The target was the bacterial UPF0102 protein AUJ75_00575, or possibly one domain of it.

Target sequence: MHNTGKGRFGEAVAVRFLKKRGYSILNKNYRCRFGEMDIIAREGATLCFIEVKFRYDTRYGLPEESITPKKIFRLYKIADYYLSYNGLADISCRFDVVSIMKNEKGLLDIKVIKEAF

Starting nanobody, numbered sequentially along the chain: QVQLQESGGGLVQPGGSLRLSCAASGSIFDVKATGWYRQAPGKQREPVAISPDKYGPLYAEPVKGRFTISRDNAQNKVYLQMNSLKPEDTAVYYCWLLPKGTNRWSWGQGTQVTVSS

Co-folded model of the target and the binder:
């Protein structure tokens, strides 16, 4: 919700970028009892569970490198719940990260790290 | 599709140890992740230990320091060493594997672990 304007902005940026890269968006801010998944999308036949990471600089590492072990574990919980709830036992799936960094000129450097974890 | 078969479950007293084994019909060295989930009576299945290919092993908080996941690529086996077992560890334990390429989640049939005096 209004936790940070950057969070909603980052997710909106990621959705637009993913659509340009051929992803079909299925859910935004998917919630279940185990937490939230930023974006669930499909790339071809593959179901993608996507975390959006936003950083202002690289002094603290790359965005995908900042995903904590606890967060990764939670994302596996959410993915299993999603697959079970929707009866998707026979679908290819993976975890992707959309990395968004604001450079010194104020422009966004966006990339998708497929199979991030 | 990889077929998984668990073994090593049983009845054990609190404080005891068990070693679960999971035999895979295909190679496990070329996987994105492998691990163990459990389902206690009346609860949702949850991950206990996950070994992603790009990260060290990840553990649920209640089992950290007590459980250790490992694998033997030559024998196509995944193990879960469970020490200092508690009654709340009572559950059906499922071996789980995510092979590269297909990205289809594979599950074993489960092995019962009961911790009771």
């Amino acid at each position: 919700m209004h936790n940070t304007g950057k969070g909603r902005f980052g997710e909106a940026v990621a959705v637009r970028f993913l659509k340009k890269r051929g992803y079909s968006i299925l859910n935004k801010n998917y919630r279940c009892r185990f937490g939230e998944m930023d974006i669930i999308a499909r790339e071809g036949a593959t179901l993608c569970f996507i975390e959006v990471k936003f950083r202002y600089d690289t002094r603290y590492g790359l965005p995908e490198e900042s995903i904590t072990p606890k967060k990764i574990f939670r994302l596996y919980k959410i993915a299993d719940y999603y697959l079970s709830y929707n009866g998707l036992a026979d679908i290819s799936c993976r975890f992707d990260v959309v990395s968004i960094m604001k450079n010194e000129k104020g422009l966004l450097d966006i990339k998708v790290i497929k199979e991030a974890f | 599709q990889v077929q998984l078969q668990e073994s090593g479950g049983g009845l054990v007293q609190p404080g005891g140890s068990l070693r679960l084994s999971c035999a895979a019909s295909g190679s496990i060295f070329d996987v994105k992740a492998t691990g163990w989930y459990r389902q206690a009576p009346g609860k949702q299945r949850e991950p206990v230990a996950i070994s992603p290919d790009k990260y060290g092993p990840l553990y649920a908080e209640p089992v950290k320091g007590r459980f250790t996941i490992s694998r033997d690529n030559a024998q196509n086996k995944v193990y879960l060493q469970m020490n200092s077992l508690k009654p709340e560890d009572t559950a059906v334990y499922y071996c789980w594997l995510l092979p590269k390429g297909t990205n289809r989640w594979s599950w074993g049939q489960g092995t019962q672990v009961t911790v009771s005096s």

All structures and changes in binding described here were computed, not measured.

## Variant 1: position 104

Tryptophan went in place of the binder's CDR3 residue Arg104, which lay against the target's Asp90 and formed a salt bridge with it. The binder was predicted to bind less readily, and the starting design stood. Trp104 touched Asp90 and Ile91, but a neutral ring could not restore the charge pairing, which probably explained the loss.

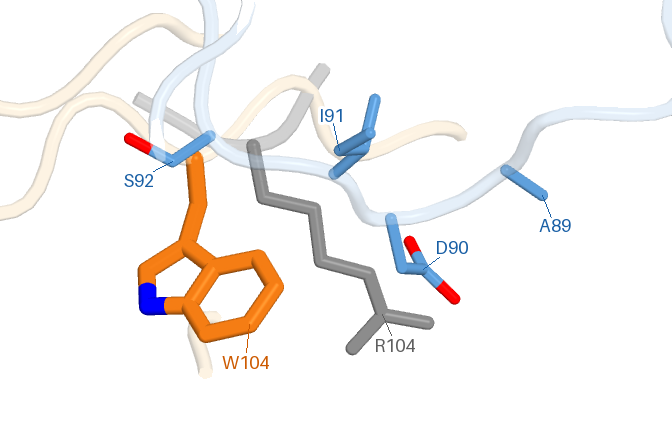
Tryptophan in place of Arg104 near Asp90, Ile91 and Ser92, with the old side chain gray, the new one orange and target residues blue. Throughout, dashed lines are the polar contacts of just the one model drawn; only those that persist from model to model count as bonds in the text.

## Variant 2: positions 50 and 55

CDR2 received glutamate in place of Ile50, which rested on the target's Phe73 and Tyr76, and phenylalanine in place of Tyr55, which touched its Ile72. The predicted effect on binding was unfavorable, and both were dropped. The pose shifted, with Glu50 keeping Phe73 but losing Tyr76, while Phe55 stayed on Ile72. A carboxylate may have suited this aromatic patch poorly, though the two effects could not be separated.

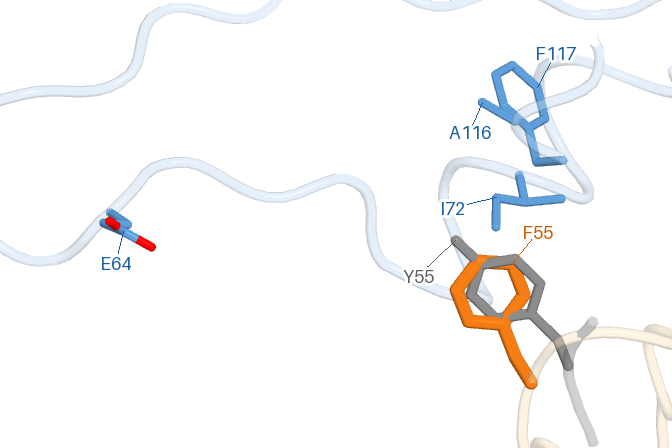
Phenylalanine in place of Tyr55, with the target's Ile72, Ala116 and Phe117.

## Variant 3: position 103

Threonine went in place of CDR3's Asn103, whose backbone hydrogen-bonded to that of the target's strand residue Cys93. Computed against the starting design, the outcome was strongly negative for binding, and the variant was discarded. No reliable pose emerged, leaving the cause uncertain. Threonine's branching near the main chain may have hindered the loop shape needed for that pairing.

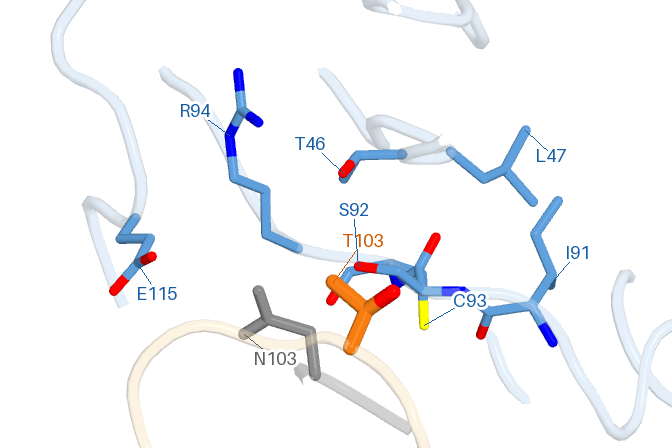
Threonine in place of Asn103, laid onto the earlier design's pose near the target's Ser92, Cys93 and Arg94.

## Variant 4: position 104

This variant had tyrosine in place of Arg104, the salt-bridge partner of the target's Asp90. It was expected to bind less readily and was not kept. Tyr104 spread over Asp90, Ile91 and Ser92, but the broader contact apparently could not make up for the missing positive charge.

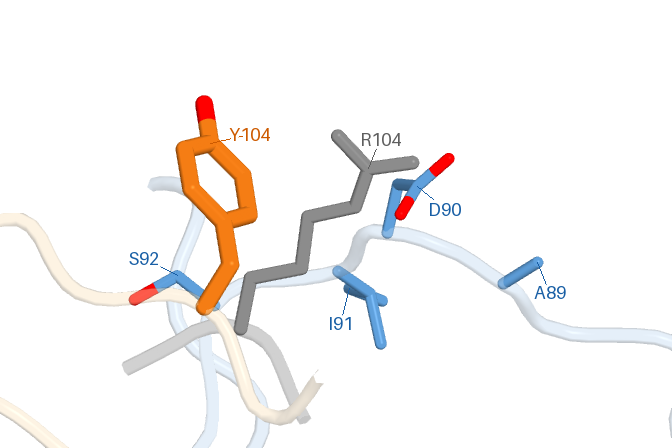
Tyrosine in place of Arg104, with the target's Asp90, Ile91 and Ser92.

## Variant 5: position 32

Arginine went in place of CDR1's Lys32, which touched the target's Glu115 and Phe117 and hydrogen-bonded to the Glu115 backbone. The predicted effect on binding was highly favorable, making this the best design so far. Arg32 preserved those contacts and added a salt bridge to Glu115, while the binder's Trp105 gained a hydrogen bond to the Cys93 backbone. In this setting, the longer, forked side chain probably reached backbone and carboxylate together.

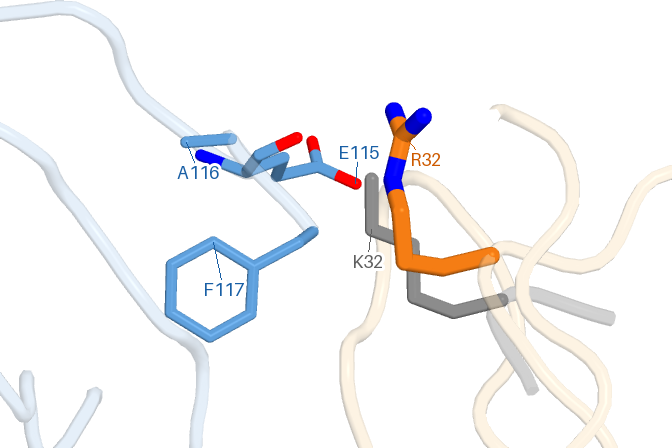
Arginine in place of Lys32, with the target's Glu115, Ala116 and Phe117.

## Variant 6: position 104

With Arg32 carried forward, leucine was tried in place of Arg104, still paired with the target's Asp90. The computed outcome was negative for binding, so arginine stayed. Leu104 lay against Asp90 and Ile91 without a salt bridge, and the binder's Asn103 lost its hold on Glu115. Since aromatic and aliphatic replacements had both fallen short, charge seemed to matter more here than nonpolar bulk.

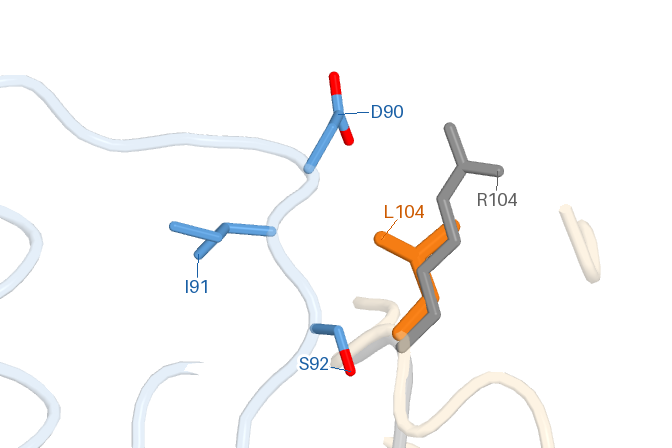
Leucine in place of Arg104, with the target's Asp90, Ile91 and Ser92.

## Variant 7: position 32

Histidine went in place of Arg32, which touched the target's Phe117 and held Glu115 by both backbone and charge. The binder was predicted to bind less readily, and Arg32 remained. His32 hydrogen-bonded to Glu115 but lost the salt bridge and Phe117, and the binder's Gly101 also lost its bond to Glu115. A shorter, mostly neutral side chain probably filled arginine's role only in part.

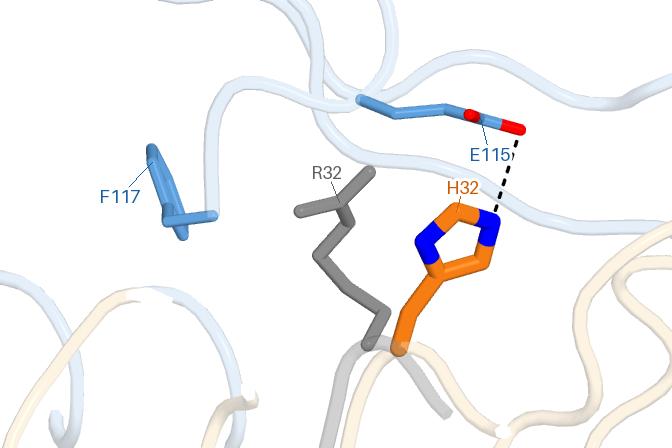
Histidine in place of Arg32, with the target's Glu115 and Phe117.

## Variant 8: position 101

This variant had asparagine in place of CDR3's Gly101, whose backbone hydrogen-bonded to the target's Glu115. The modelled effect on binding was unfavorable, and glycine was retained. Asn101 only grazed Glu115, and the bond from the binder's Trp105 to the Cys93 backbone disappeared. The loop may have needed glycine's conformational freedom.

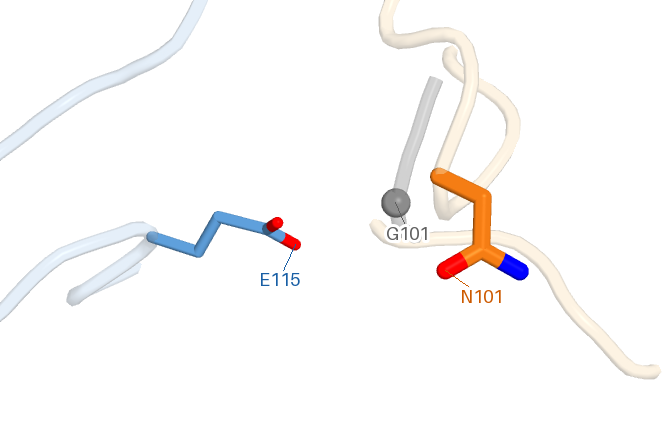
Asparagine in place of Gly101, with the target's Glu115.

## Variant 9: position 55

Threonine went in place of Tyr55, whose ring rested on the target's helical Ile72. Against the best design so far, the computed outcome was strongly negative for binding, and the replacement was dropped. Thr55 made no lasting contact with the target, probably because it was too short to span the gap.

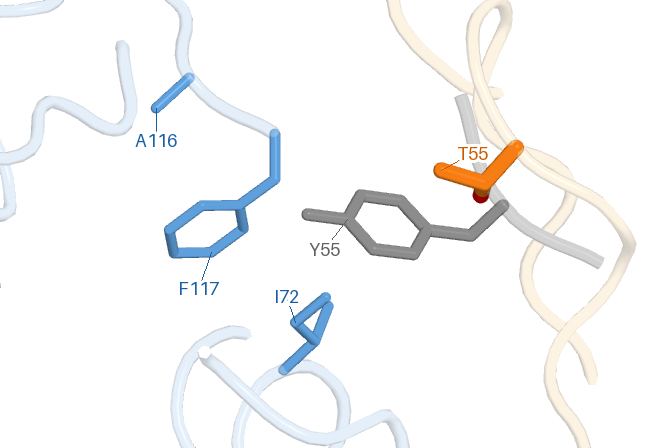
Threonine in place of Tyr55, with the target's Ile72, Ala116 and Phe117.

## Variant 10: position 55

Phenylalanine in place of Tyr55, the neighbor of the target's Ile72, was now tried alone. The binder was expected to bind less readily, so tyrosine stayed. Phe55 still met Ile72, and the only loss was between the binder's Asn103 and Glu115. The result suggested a role for the hydroxyl, although these contacts did not reveal one.

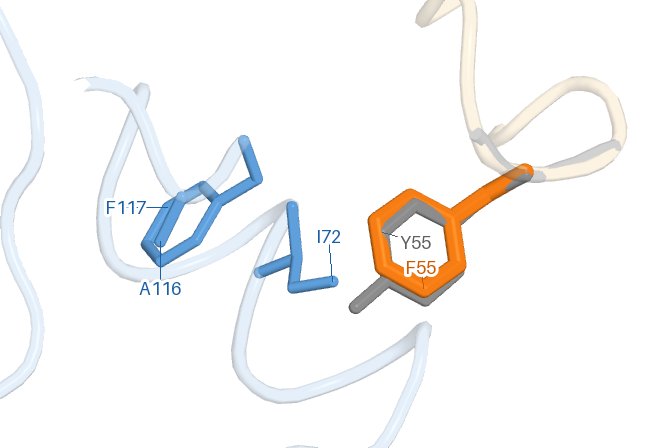
Phenylalanine in place of Tyr55, with the target's Ile72, Ala116 and Phe117.

## Variant 11: position 58

Alanine went in place of CDR2's Leu58, which lay against the target's helical Pro69, Ile72 and Phe73. The predicted effect on binding was favorable, and this became the best design so far. Ala58 gave up Ile72 but kept the others. Although Gly101 lost its bond to Glu115, the binder's framework gained hydrogen bonds from Tyr37 to Asp80 and from Arg45 to Ser84. Less bulk may have let the nanobody settle better along the helix.

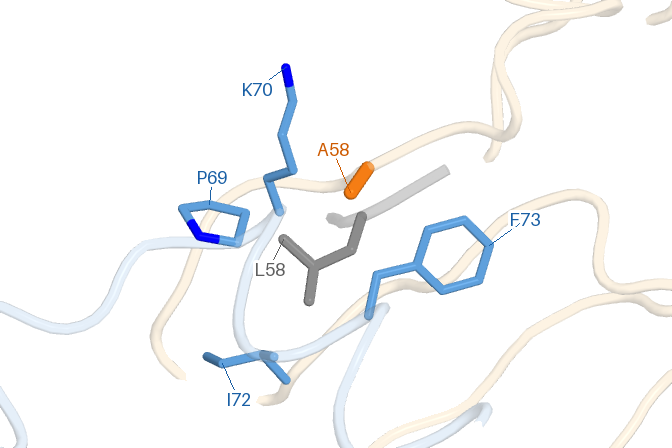
Alanine in place of Leu58, with the target's Pro69, Ile72 and Phe73.

## Variant 12: positions 32 and 55

The design carrying Arg32 and Ala58 received lysine in place of Arg32, which met the target's Glu115 and Phe117, and isoleucine in place of Tyr55, which met its Ile72. The computed outcome was strongly negative for binding, and neither was kept. Lys32 touched Glu115 but lost the salt bridge and Phe117, while Ile55 reached Pro69 and Ile72. Earlier results at both positions suggested that either could have contributed.

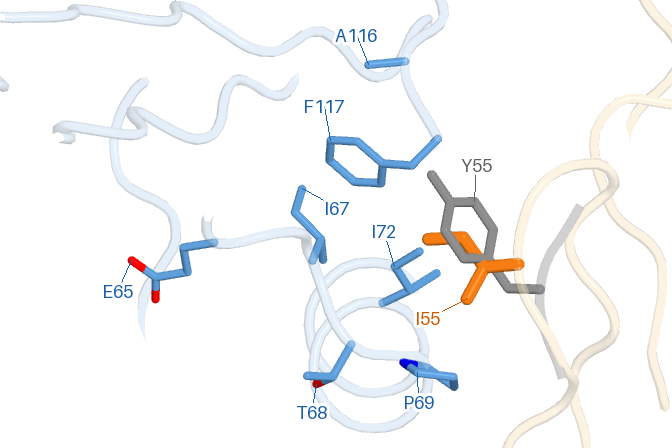
Isoleucine in place of Tyr55, with target residues including Pro69, Ile72 and Phe117.

## Variant 13: position 57

Threonine went in place of CDR2's Pro57, which only brushed the target's Pro69. The binder was predicted to bind far less readily, and proline remained. Thr57 was just as peripheral, so direct contact did not explain the drop. The framework's hydrogen bonds to Asp80 and Ser84 vanished while CDR3 gained bonds to Glu115, suggesting that proline's rigidity had helped position the binder.

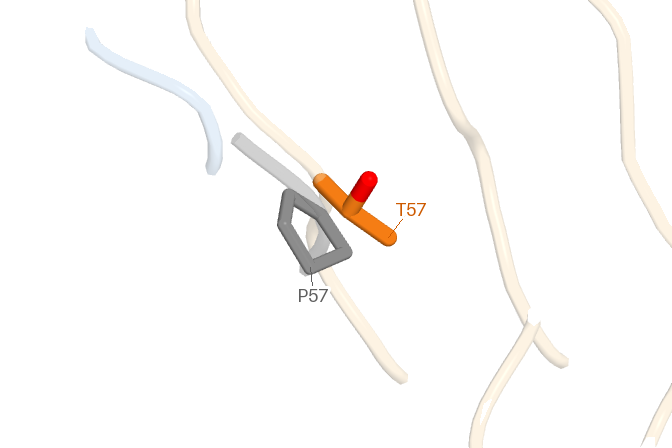
Threonine in place of Pro57, with no target residue close enough to be drawn.

## Variant 14: positions 56 and 100

This variant combined proline in place of CDR2's Gly56, which grazed the target's Pro69, with arginine in place of CDR3's Lys100, which grazed its Glu115. The predicted effect on binding was essentially null, and the pair was not adopted. Pro56 sat more firmly against Pro69, while Arg100 stayed at the margin. Both positions may have been tolerant, although opposing effects could have cancelled.

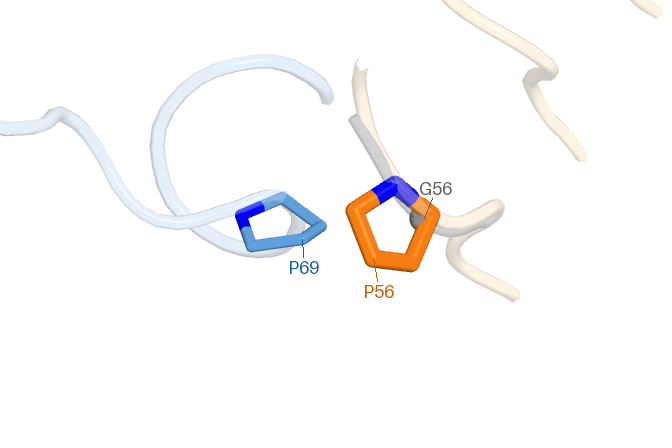
Proline in place of Gly56, with the target's Pro69.

## Variant 15: positions 54 and 103

Glycine went in place of both CDR2's Lys54, which had no consistent target contact, and Asn103, which paired backbones with the target's Cys93. The computed outcome was positive for binding, giving a new best design so far. Gly54 remained out of contact, and Gly103 kept the pairing, which evidently needed no side chain. The binder's Tyr55 gained a hydrogen bond to the Ala116 backbone, Gly101 bonded to Glu115 again and Trp105 met Phe95, though Arg32 lost its salt bridge. Freer loops may have fitted better, but neither glycine could be credited alone.

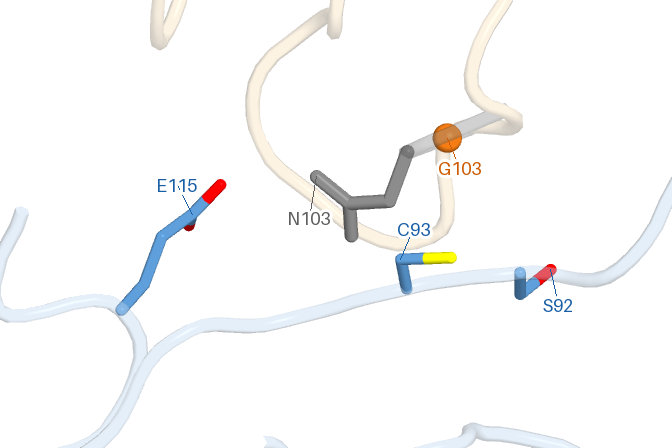
Glycine in place of Asn103, with the target's Ser92, Cys93 and Glu115.

## Variant 16: position 32

With both glycines carried forward, serine was tried in place of Arg32, which now simply rested on the target's Glu115 and Phe117. The binder was predicted to bind about as before, and arginine stayed. Ser32 only skimmed Tyr76, Glu115 and Phe117, and the binder's Tyr55 lost its bond to Ala116. Arginine perhaps mattered less once its salt bridge was gone.

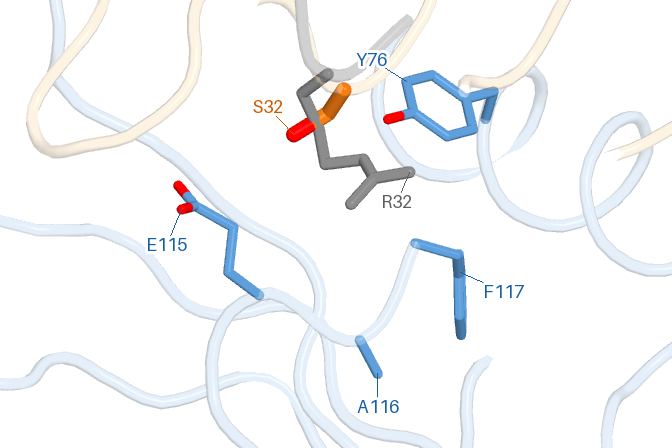
Serine in place of Arg32, with the target's Tyr76, Glu115 and Phe117.

## Variant 17: positions 50 and 105

Tyrosine went in place of Ile50, which lay on the target's Phe73 and Tyr76, and histidine in place of CDR3's Trp105, which covered its Tyr76, Asp80, Leu83 and Phe95. The modelled effect on binding was highly unfavorable, and both were discarded. The pose shifted, with Tyr50 leaving Tyr76 to touch Pro69, Lys70 and Phe73. His105 hydrogen-bonded to Asp80 but no longer reached Leu83 or Phe95. Crowding at 50, lost hydrophobic cover at 105, or both could have been responsible.

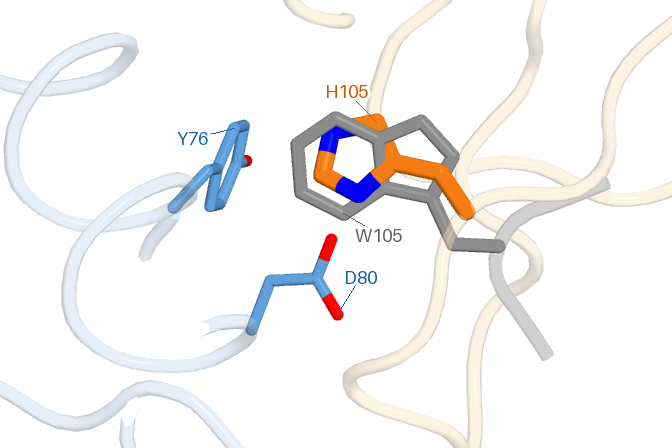
Histidine in place of Trp105 beside the target's Tyr76 and Asp80, with the old binder laid onto the new pose.

## The best design and the target's preferences

Variant 15 was the best overall, carrying Arg32, Gly54, Ala58 and Gly103. Its interface was modelled confidently, and its predicted binding was far better than the starting design's.

Final sequence: QVQLQESGGGLVQPGGSLRLSCAASGSIFDVRATGWYRQAPGKQREPVAISPDGYGPAYAEPVKGRFTISRDNAQNKVYLQMNSLKPEDTAVYYCWLLPKGTGRWSWGQGTQVTVSS

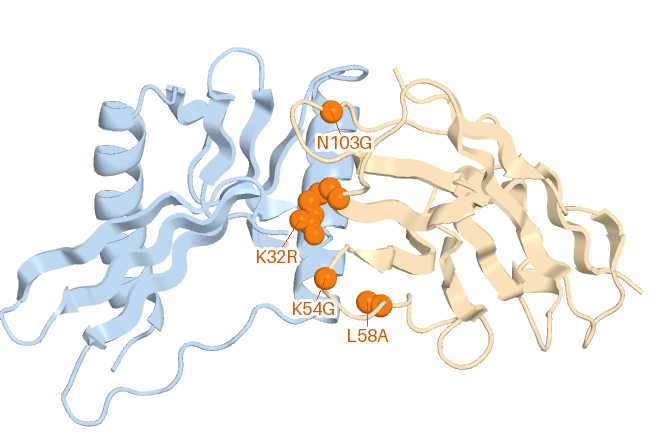
The whole final complex, with the target pale blue, the binder pale orange and side chains that differ from the start as orange spheres.

Along the target's helical face, the predictions favored nonpolar contacts of the right size: the binder's small Ala58 on Pro69 and Phe73, Ile50 on Phe73 and Tyr76, and large Trp105 reaching across to Leu83 and Phe95. Ile50 and Trp105 were changed only in pairs, so their individual importance remained uncertain. Tyr55 lay on Ile72 and Phe117 and bonded to the Ala116 backbone, and no alternative matched it. The framework's Tyr37 and Arg45, never varied, supplied polar partners for Asp80.

At the target's strand and loops, the predictions favored backbone hydrogen bonds, from Gly103 to Cys93 and from Gly101 to Glu115. Arginine was preferred at 104 beside Asp90, although the final model showed contact without a salt bridge. It also suited 32 beside Glu115 and Phe117, where serine did about as well in the final setting.

The predictions argued against neutral hydrophobic replacements at 104, threonine at 103, asparagine at 101, histidine at 32, and giving up Tyr55 or Pro57, even though that proline hardly touched the target.